The starting design was a 64-residue minibinder built around two helices, and it had no reliably predicted position on its target, a DUF3145 family protein from Actinomycetota. All structures and statements about binding here came from computation, with no experiment behind them.

Target sequence: MAGDLRIYSAPKALLRHIQWSLNEIFGYPVELNWEQQHLSPGALASQLQWRELKPVASKIASTLKSWHYLRFEVREYSNISGEGVLYRCTPELGLHQAVTASTGDVMVHENRLMTALENTRSYEALRESLSSALGIAWDLELESYRRGIGSLGEIRAVNI

Starting binder sequence: SSKEEAIRAVELLFDGILLKLWTSMEDALAKVSNPKARAKIESDYEKARSKLEKMEERIKKLIQ

Modelled complex:
């Protein structure tokens, strides 16, 4: 399994708690390099990449969600199939969980699509249901925080 | 060791205090849109945080 954790925003007071929790999940001291999150005073950002024999993303996401103040994204995928999982969390929206295809695209379960079609009476209601399933609100919220960090690898370049 | 345990207990105590200070700043910022007033709230937070962090370090030095 290969994975990537991006913490976009964590209050400084939680950094050692996050470090301890991640060390316990991995069973060894992980390296976290913290940098300023410019959109949130008193908050820092970090990134962690791993390769492990067993999946850890679910435990990372549930542990980090418990702090209530973190903005983060966890991706983990099979080195063989490329299929995996995506977790995105903000204090405002909570945790979104999705399965990802080998392309990295978010997949939506067939029954969720059928439920949206059966319960929808308007284009706007259908659009909202599909947007929720795809996690678009999480993407939009996290995009601002990605731009607030100058050094994370998938942050869009700010042309200034 | 008992020194390491005491240091960890001090760190956990101050982390709890500093988190409450941070959430108080965030709550105050949610009520205010004026940029000058927001900058004052942030400045007051930074000053209080710095004093608490210095107090924590002094206590930890006394344990060591």
């Amino acid at each position: 399994m290969a994975g990537d954790l991006r913490i976009y925003s964590a209050p400084k007071a939680l950094l050692r708690h996050i470090q301890w929790s991640l060390n316990e999940i991995f069973g060894y001291p992980v390296e976290l390099n913290w940098e300023q999150q410019h959109l949130s005073p008193g908050a820092l950002a970090s990134q962690l990449q791993w390769r492990e024999l067993k999946p850890v993303a679910s435990k990372i996401a549930s542990t980090l969600k418990s702090w209530h103040y973190l903005r983060f994204e966890v991706r983990e995928y099979s080195n063989i199939s490329g299929e995996g999982v995506l977790y995105r969390c903000t204090p405002e929206l909570g945790l979104h969980q999705a399965v990802t295809a080998s392309t990295g695209d978010v997949m939506v379960h067939e029954n969720r699509l059928m439920t949206a079609l059966e319960n929808t009476r308007s284009y706007e209601a259908l659009r909202e249901s599909l947007s929720s399933a795809l996690g678009i609100a999480w993407d939009l919220e996290l995009e601002s925080y990605r731009r607030g960090i100058g050094s994370l690898g998938e942050i869009r370049a700010v042309n200034i | 060791s008992s020194k390491e345990e005491a240091i960890r207990a001090v760190e956990l105590l101050f982390d709890g205090i500093l988190l409450k200070l941070w959430t108080s700043m965030e709550d105050a910022l949610a009520k205010v849109s004026n940029p000058k007033a927001r900058a004052k709230i942030e400045s007051d937070y930074e000053k209080a945080r710095s004093k608490l962090e210095k107090m924590e370090e002094r206590i930890k030095k006394l344990i060591q």

Every substitution was made in the binder. Each design was built from and compared with the template, meaning the best design up to that point.

The first design combined L12D and T23M, both in the first helix, and was expected to be a weaker binder than the starting sequence. It exchanged a hydrophobic leucine for a short acid, and a small polar threonine for a long, flexible methionine. Neither version settled convincingly on the target, so there were no contacts to explain the decline. The starting design remained the template.

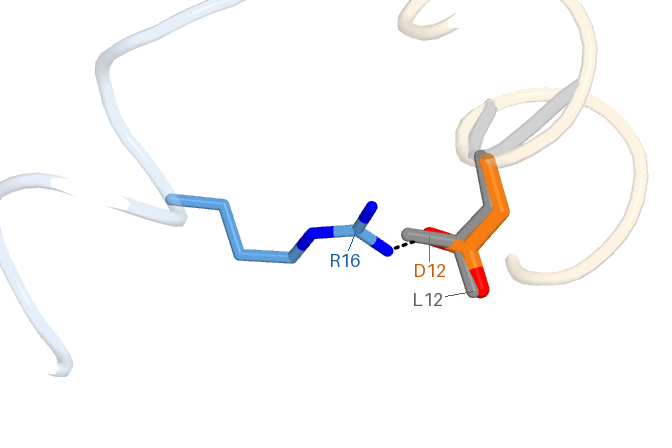
L12D near target Arg16, with the old binder laid onto the new pose; in the close-ups the old side chain is gray, the new one orange and the target's residues blue. Each close-up shows one of several predicted models, with close polar atoms joined by dashes; the text counts only contacts that most of the models share.

M25F with Y45T was also expected to give a weaker binder. The pair added an aromatic ring to the first helix and removed one from the second. The binder's placement stayed uncertain, leaving the cause open, and both substitutions were dropped.

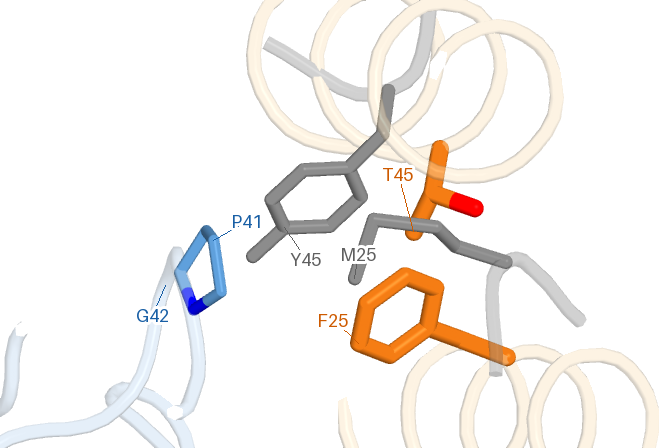
M25F and Y45T, shown with target Pro41 and Gly42.

The design carrying W22Y and K47Y was expected to bind more weakly than the template. Tyrosine offered a smaller ring system than tryptophan at binder position 22 and removed a positive charge at position 47, in the second helix. Again no dependable interface emerged from which to read a reason, and the template stood.

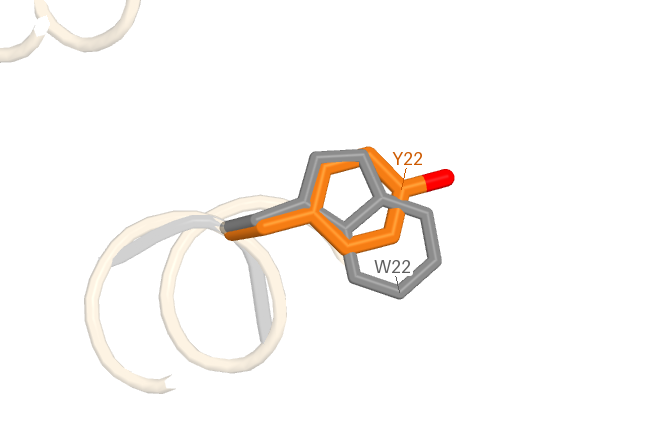
W22Y, with the old binder laid onto the new pose and no target residue close enough to be drawn.

With E11W and E53Y, the expectation was again a weaker binder. Each helix gave up a glutamate for a bulky aromatic residue, making the binder less negative. The extra ring surface did not produce a well-defined complex, and the pair was set aside.

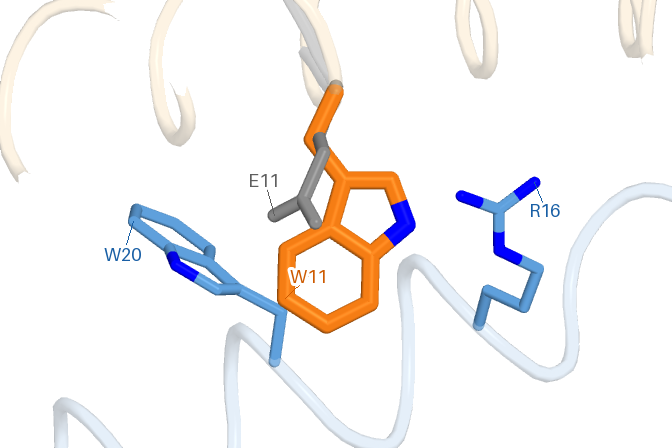
E11W beside target Arg16 and Trp20, with the old binder laid onto the new pose.

L18M together with R49E was expected to make a much stronger binder. The binder now took up a definite position, in which its Met18, in the first helix, grazed target Ala13, and its Glu49, in the second, lightly touched target Lys12. Elsewhere, binder Asp15 and Glu56 formed salt bridges with target Arg16.

This part of the target presented a helix bearing the positive side chains of Lys12 and Arg16. Replacing an arginine with a glutamate plausibly removed a repulsion and made the approach to that helix more favorable. The new residues' own contacts were slight, however, and the effect of R49E could not be separated from that of L18M. The design became the template, with both substitutions carried forward.

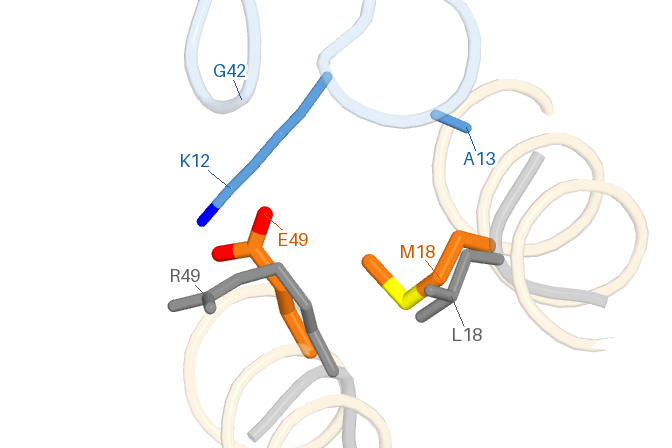
R49E and L18M, shown with target Lys12, Ala13 and Gly42.

D15E paired with E56M was expected to yield a much weaker binder. In the template, binder Asp15 lay against target Arg16 and His17, forming a salt bridge with the arginine and a hydrogen bond with the histidine, while binder Glu56 paired with the same arginine from the second helix. After the substitutions, the binder could no longer be placed with confidence. Glutamate kept the charge at position 15 but carried it one carbon farther out, and methionine removed the charge at position 56. Either change could have disrupted the polar network around target Arg16. Neither was kept.

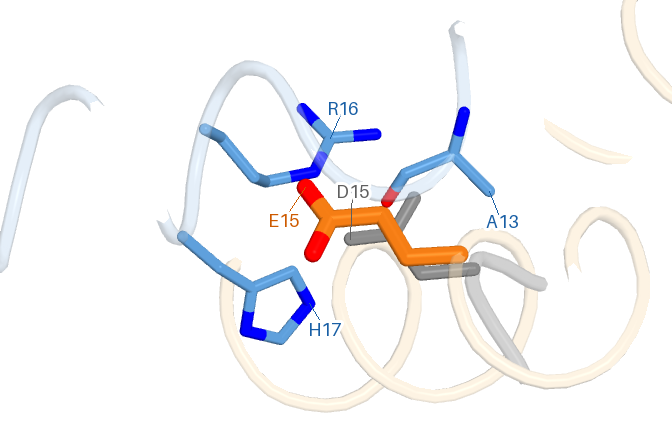
D15E among target Ala13, Arg16 and His17, with the variant laid onto the earlier design's pose.

A design with D15P and P35A was likewise expected to be a far weaker binder. Its position on the target became uncertain. Binder Pro35, at the start of the second helix, had only brushed target Ile160, whereas binder Asp15 had been engaged with target Arg16 and His17. Proline could replace neither that salt bridge nor that hydrogen bond, and it tends to distort the middle of a helix. D15P was therefore the likelier cause, though it was not tested alone. The template was unchanged.

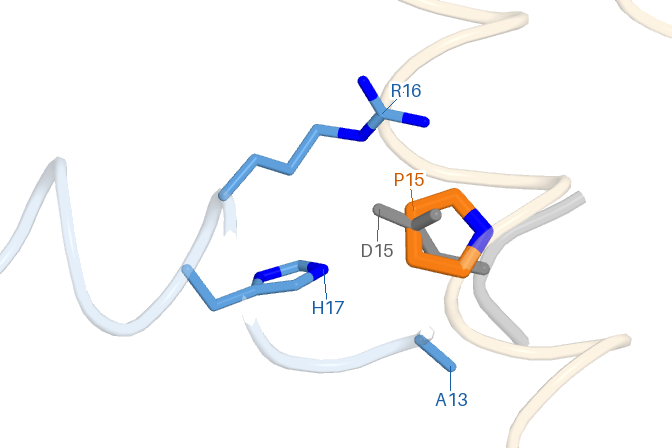
D15P with target Ala13, Arg16 and His17, the variant laid onto the earlier design's pose.

For E49P with E56N, a much weaker binder was expected. Binder Glu49 had sat at the edge of target Lys12, and binder Glu56 had been salt-bridged to target Arg16. The substitutions removed both negative charges and put a proline inside the second helix, and the defined binding mode disappeared. Lost charge pairing and a disturbed helix were both reasonable explanations. The design was discarded.

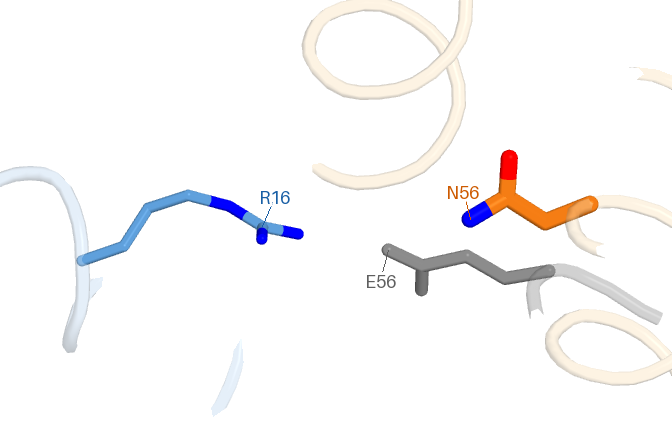
E56N, shown with target Arg16.

T23A and E42V gave a design that was expected to be a stronger binder. The partners stayed the same: binder Ala23 rested against target Tyr69 as the threonine had, and binder Val42, in the second helix, took over the glutamate's contact with target Pro41. Both target residues lay in loops and offered largely nonpolar ring surfaces. Valine probably suited the proline ring better than a charged side chain did, and alanine favors a helix more than threonine does. The contacts did not reveal which substitution mattered more, and both passed into the new template.

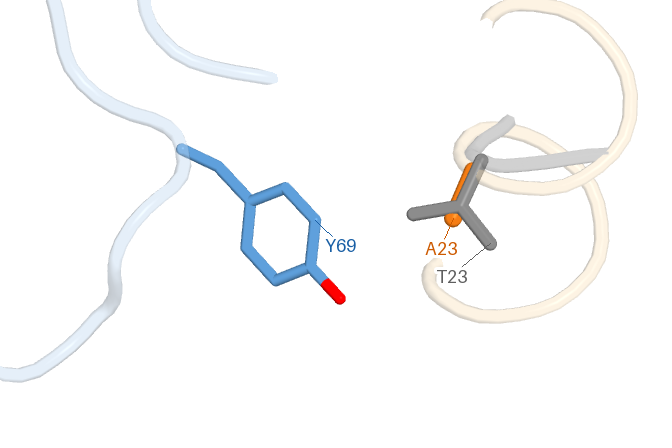
T23A beside target Tyr69.

The combination of W22M and A23Y was expected to be a much weaker binder than this template. Binder Trp22 had spread across target Pro11, Gly42 and Tyr69 and hydrogen-bonded to the backbone of target Pro41, with binder Ala23 next to it on Tyr69. The variant had no trustworthy placement. Methionine lacked both the broad face of the indole ring and its hydrogen-bond donor, and a tyrosine at position 23 may have crowded the target's own tyrosine. Both substitutions were rejected.

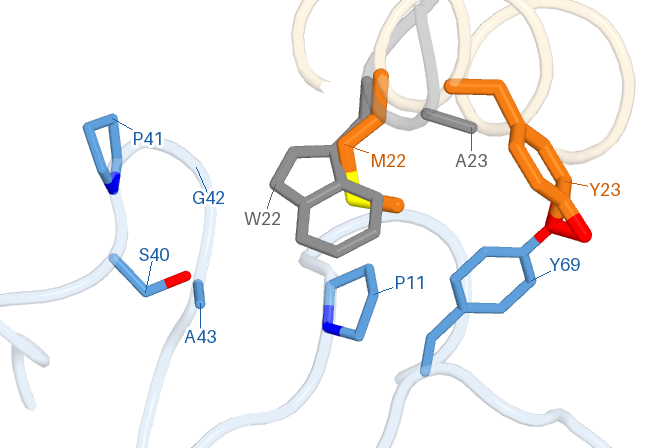
W22M and A23Y, shown with target Pro11, Ser40, Pro41, Gly42, Ala43 and Tyr69.

E53N with E56R was expected to produce a weaker binder. Binder position 53 made no consistent contact with the target as either glutamate or asparagine. At position 56, a glutamate that only skimmed target Arg16 in this template became an arginine, bringing positive charges close together. Repulsion was the natural inference, perhaps compounded by the loss of the second acid. The template kept both glutamates.

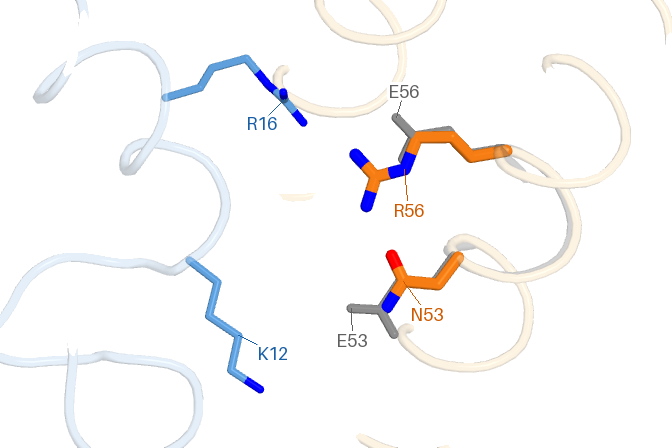
E56R and E53N, shown with target Lys12 and Arg16.

R8Y and A23I left the design expected to be about as strong a binder as the template. Binder Arg8 had no regular partner, whereas Tyr8 reached target Trp20. Binder Ile23 maintained the contact with target Tyr69, but binder Asp15 no longer packed against target His17. Gains and losses may have cancelled. The result suggested that position 23 could accommodate more than an alanine, but neither substitution was adopted.

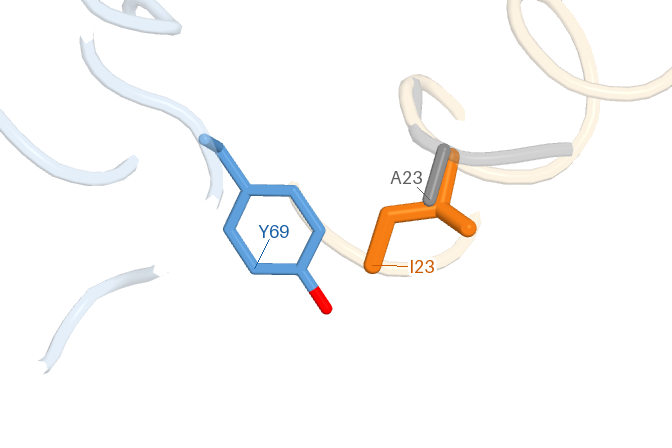
A23I beside target Tyr69.

No real change in binding strength was expected from R8K with E11Q. Binder Lys8 also lay against target Trp20. Binder Gln11 retained the glutamate's packing against target Arg16 and added a hydrogen bond to it, so a neutral polar side chain seemed able to stand in for the acid. The added contacts brought no clear predicted advantage, and the template stayed as it was.

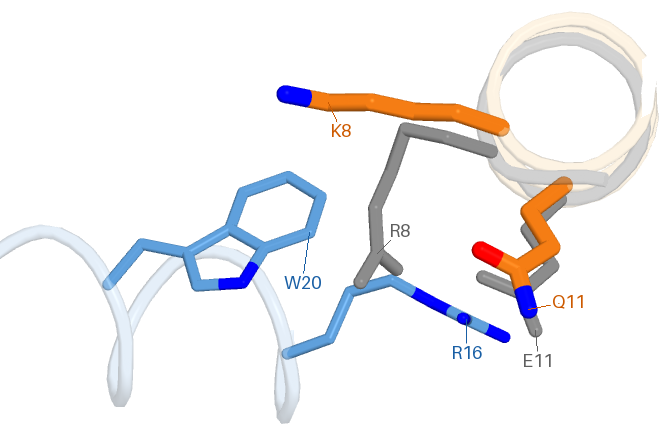
E11Q and R8K, shown with target Arg16 and Trp20.

The design with E11L and E26R was expected to be a weaker binder. Binder Leu11 still touched target Arg16, but it had no polar group to offer the arginine's charged tip. Farther along the first helix, binder Glu26 had been in marginal contact with target Ser40 and Pro41. Arg26 instead lay against target Tyr69, and binder Ala23 lost its contact with that ring. The arginine may have displaced useful packing, and the pair also made the binder more positive opposite a basic site. It was not carried forward.

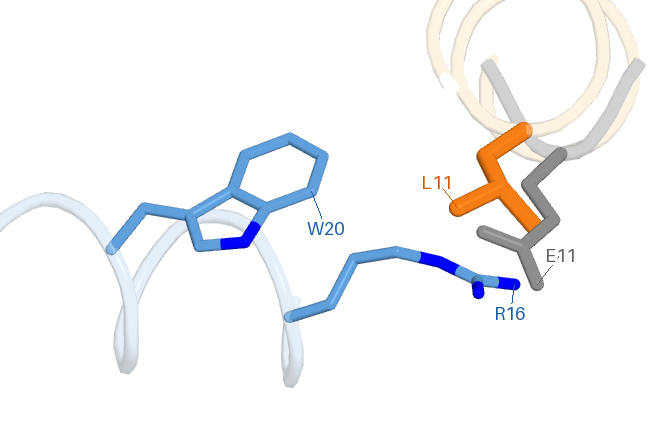
E11L with target Arg16 and Trp20.

A much weaker binder was expected from V42M and E56Y. Binder Met42 stayed on target Pro41, but binder Tyr56 found no lasting partner where the glutamate had been near target Arg16. Other contacts shifted as well. Binder Glu26 gained a hydrogen bond to target Ser40 and a salt bridge to target Arg71, binder Tyr45 met target Pro41, and binder Asp15 lost its packing against target His17. The binder may have moved toward the loops at the expense of its hold on the target helix, although the contacts did not fully explain so large a decline. The template was retained.

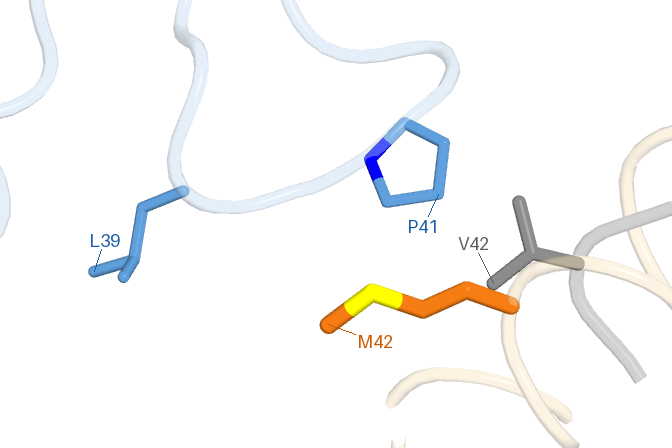
V42M, shown with target Leu39 and Pro41.

M18G combined with M25Y was expected to be a stronger binder. Binder Gly18 remained in light contact with target Ala13, as the methionine had been. Binder Met25 had simply leaned on target Pro41, whereas Tyr25 formed a hydrogen bond to that residue's backbone. Around them, binder Trp22 gained contact with target Ala43 and binder Glu49 packed against target Lys12. In exchange, Trp22 gave up its own hydrogen bond to Pro41, and packing was lost between binder Asp15 and target Arg16 and between binder Leu19 and target Pro11.

Removing the side chain at position 18 may have let the binder settle differently against the target helix, while the tyrosine hydroxyl suited an exposed loop backbone. Neither substitution was isolated, and both entered the template.

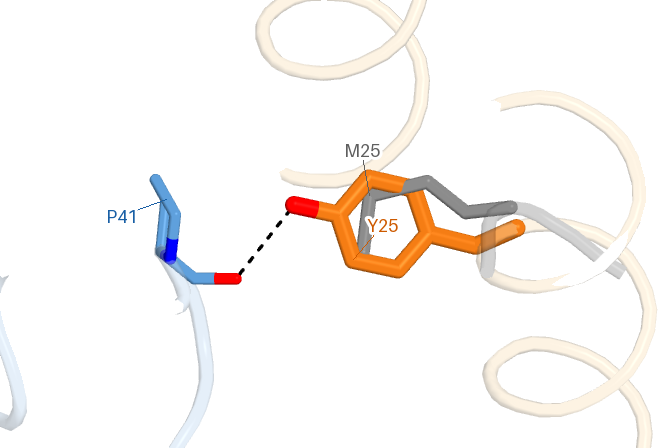
M25Y beside target Pro41.

W22L with E49W was expected to make a far weaker binder. In the template, binder Trp22 covered target Pro11, Gly42, Ala43 and Tyr69, and binder Glu49 lay along target Lys12 and formed a salt bridge with it. With both replaced, the prediction no longer fixed the binder in place. Leucine was probably too small to cover the same surface, and tryptophan at position 49 added bulk while removing the charge that matched the lysine. The design was abandoned.

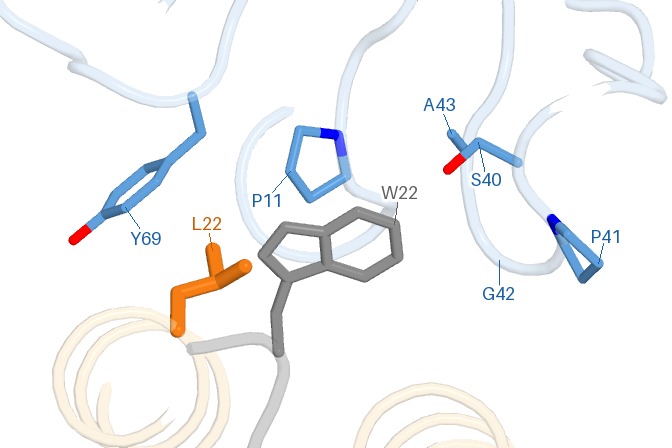
W22L, shown with target Pro11, Ser40, Pro41, Gly42, Ala43 and Tyr69.

Y25H and E49R resulted in a design expected to be a weaker binder. Binder His25 preserved the hydrogen bond to the backbone of target Pro41. Binder Arg49 still lay against target Lys12, but the salt bridge was gone. That pointed to the charge reversal as the likelier cause, in agreement with the earlier predicted gain that accompanied R49E, although the smaller ring at position 25 could have contributed. The template was kept.

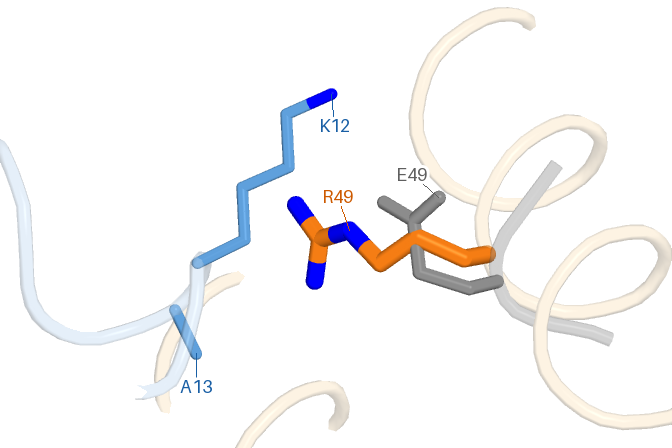
E49R with target Lys12 and Ala13.

The best design overall was the template established by M18G and M25Y. It differed from the starting sequence by L18G, T23A, M25Y, E42V and R49E, had a confidently modelled interface, and was expected to be a much stronger binder than the starting design.

Final binder sequence: SSKEEAIRAVELLFDGIGLKLWASYEDALAKVSNPKARAKIVSDYEKAESKLEKMEERIKKLIQ

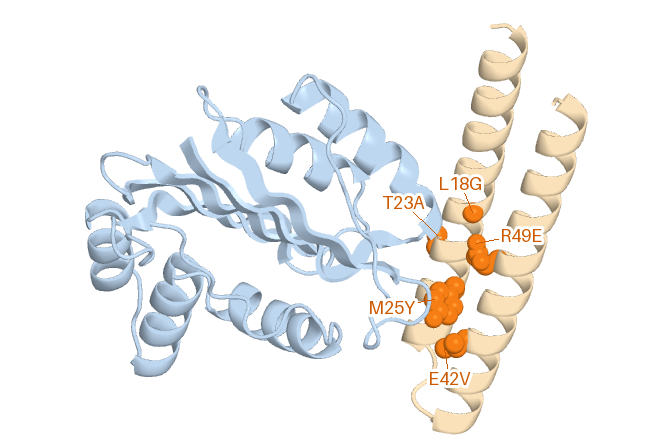
The whole final complex, with the target in pale blue, the binder in pale orange and the side chains that differ from the start as orange spheres.

Against the target's basic helix, the predictions favored acidic side chains. In the final model, binder Glu11, Asp15 and Glu56 formed salt bridges with target Arg16, and binder Glu49 and Glu53 did so with target Lys12. The short aspartate at position 15 also hydrogen-bonded to target His17, while position 11 appeared to tolerate glutamine. Binder Lys60 remained close to target Arg16, a possible repulsion that was never tested.

Against the neighboring strands and loops, the predictions favored a broad tryptophan at binder position 22, spanning target Pro11, Gly42, Ala43 and Tyr69. Around it, binder Leu19 met target Leu14 and Tyr69, and alanine at position 23 also touched Tyr69, with isoleucine apparently tolerated. Binder Val42 supplied a nonpolar contact to target Pro41, and binder Tyr25 a hydrogen bond to its backbone. Position 18 needed no side chain opposite target Ala13. At the edge of the site, binder Arg8 and Leu12 lay against target Trp20, where tyrosine or lysine at position 8 offered no evident benefit.

Because substitutions always came in pairs, these preferences remained inferences. The predictions disfavored designs that placed arginine opposite target Lys12 or Arg16, introduced proline within a binder helix, or shrank binder Trp22. They consistently favored keeping the binder's Asp15, Glu49 and Glu56.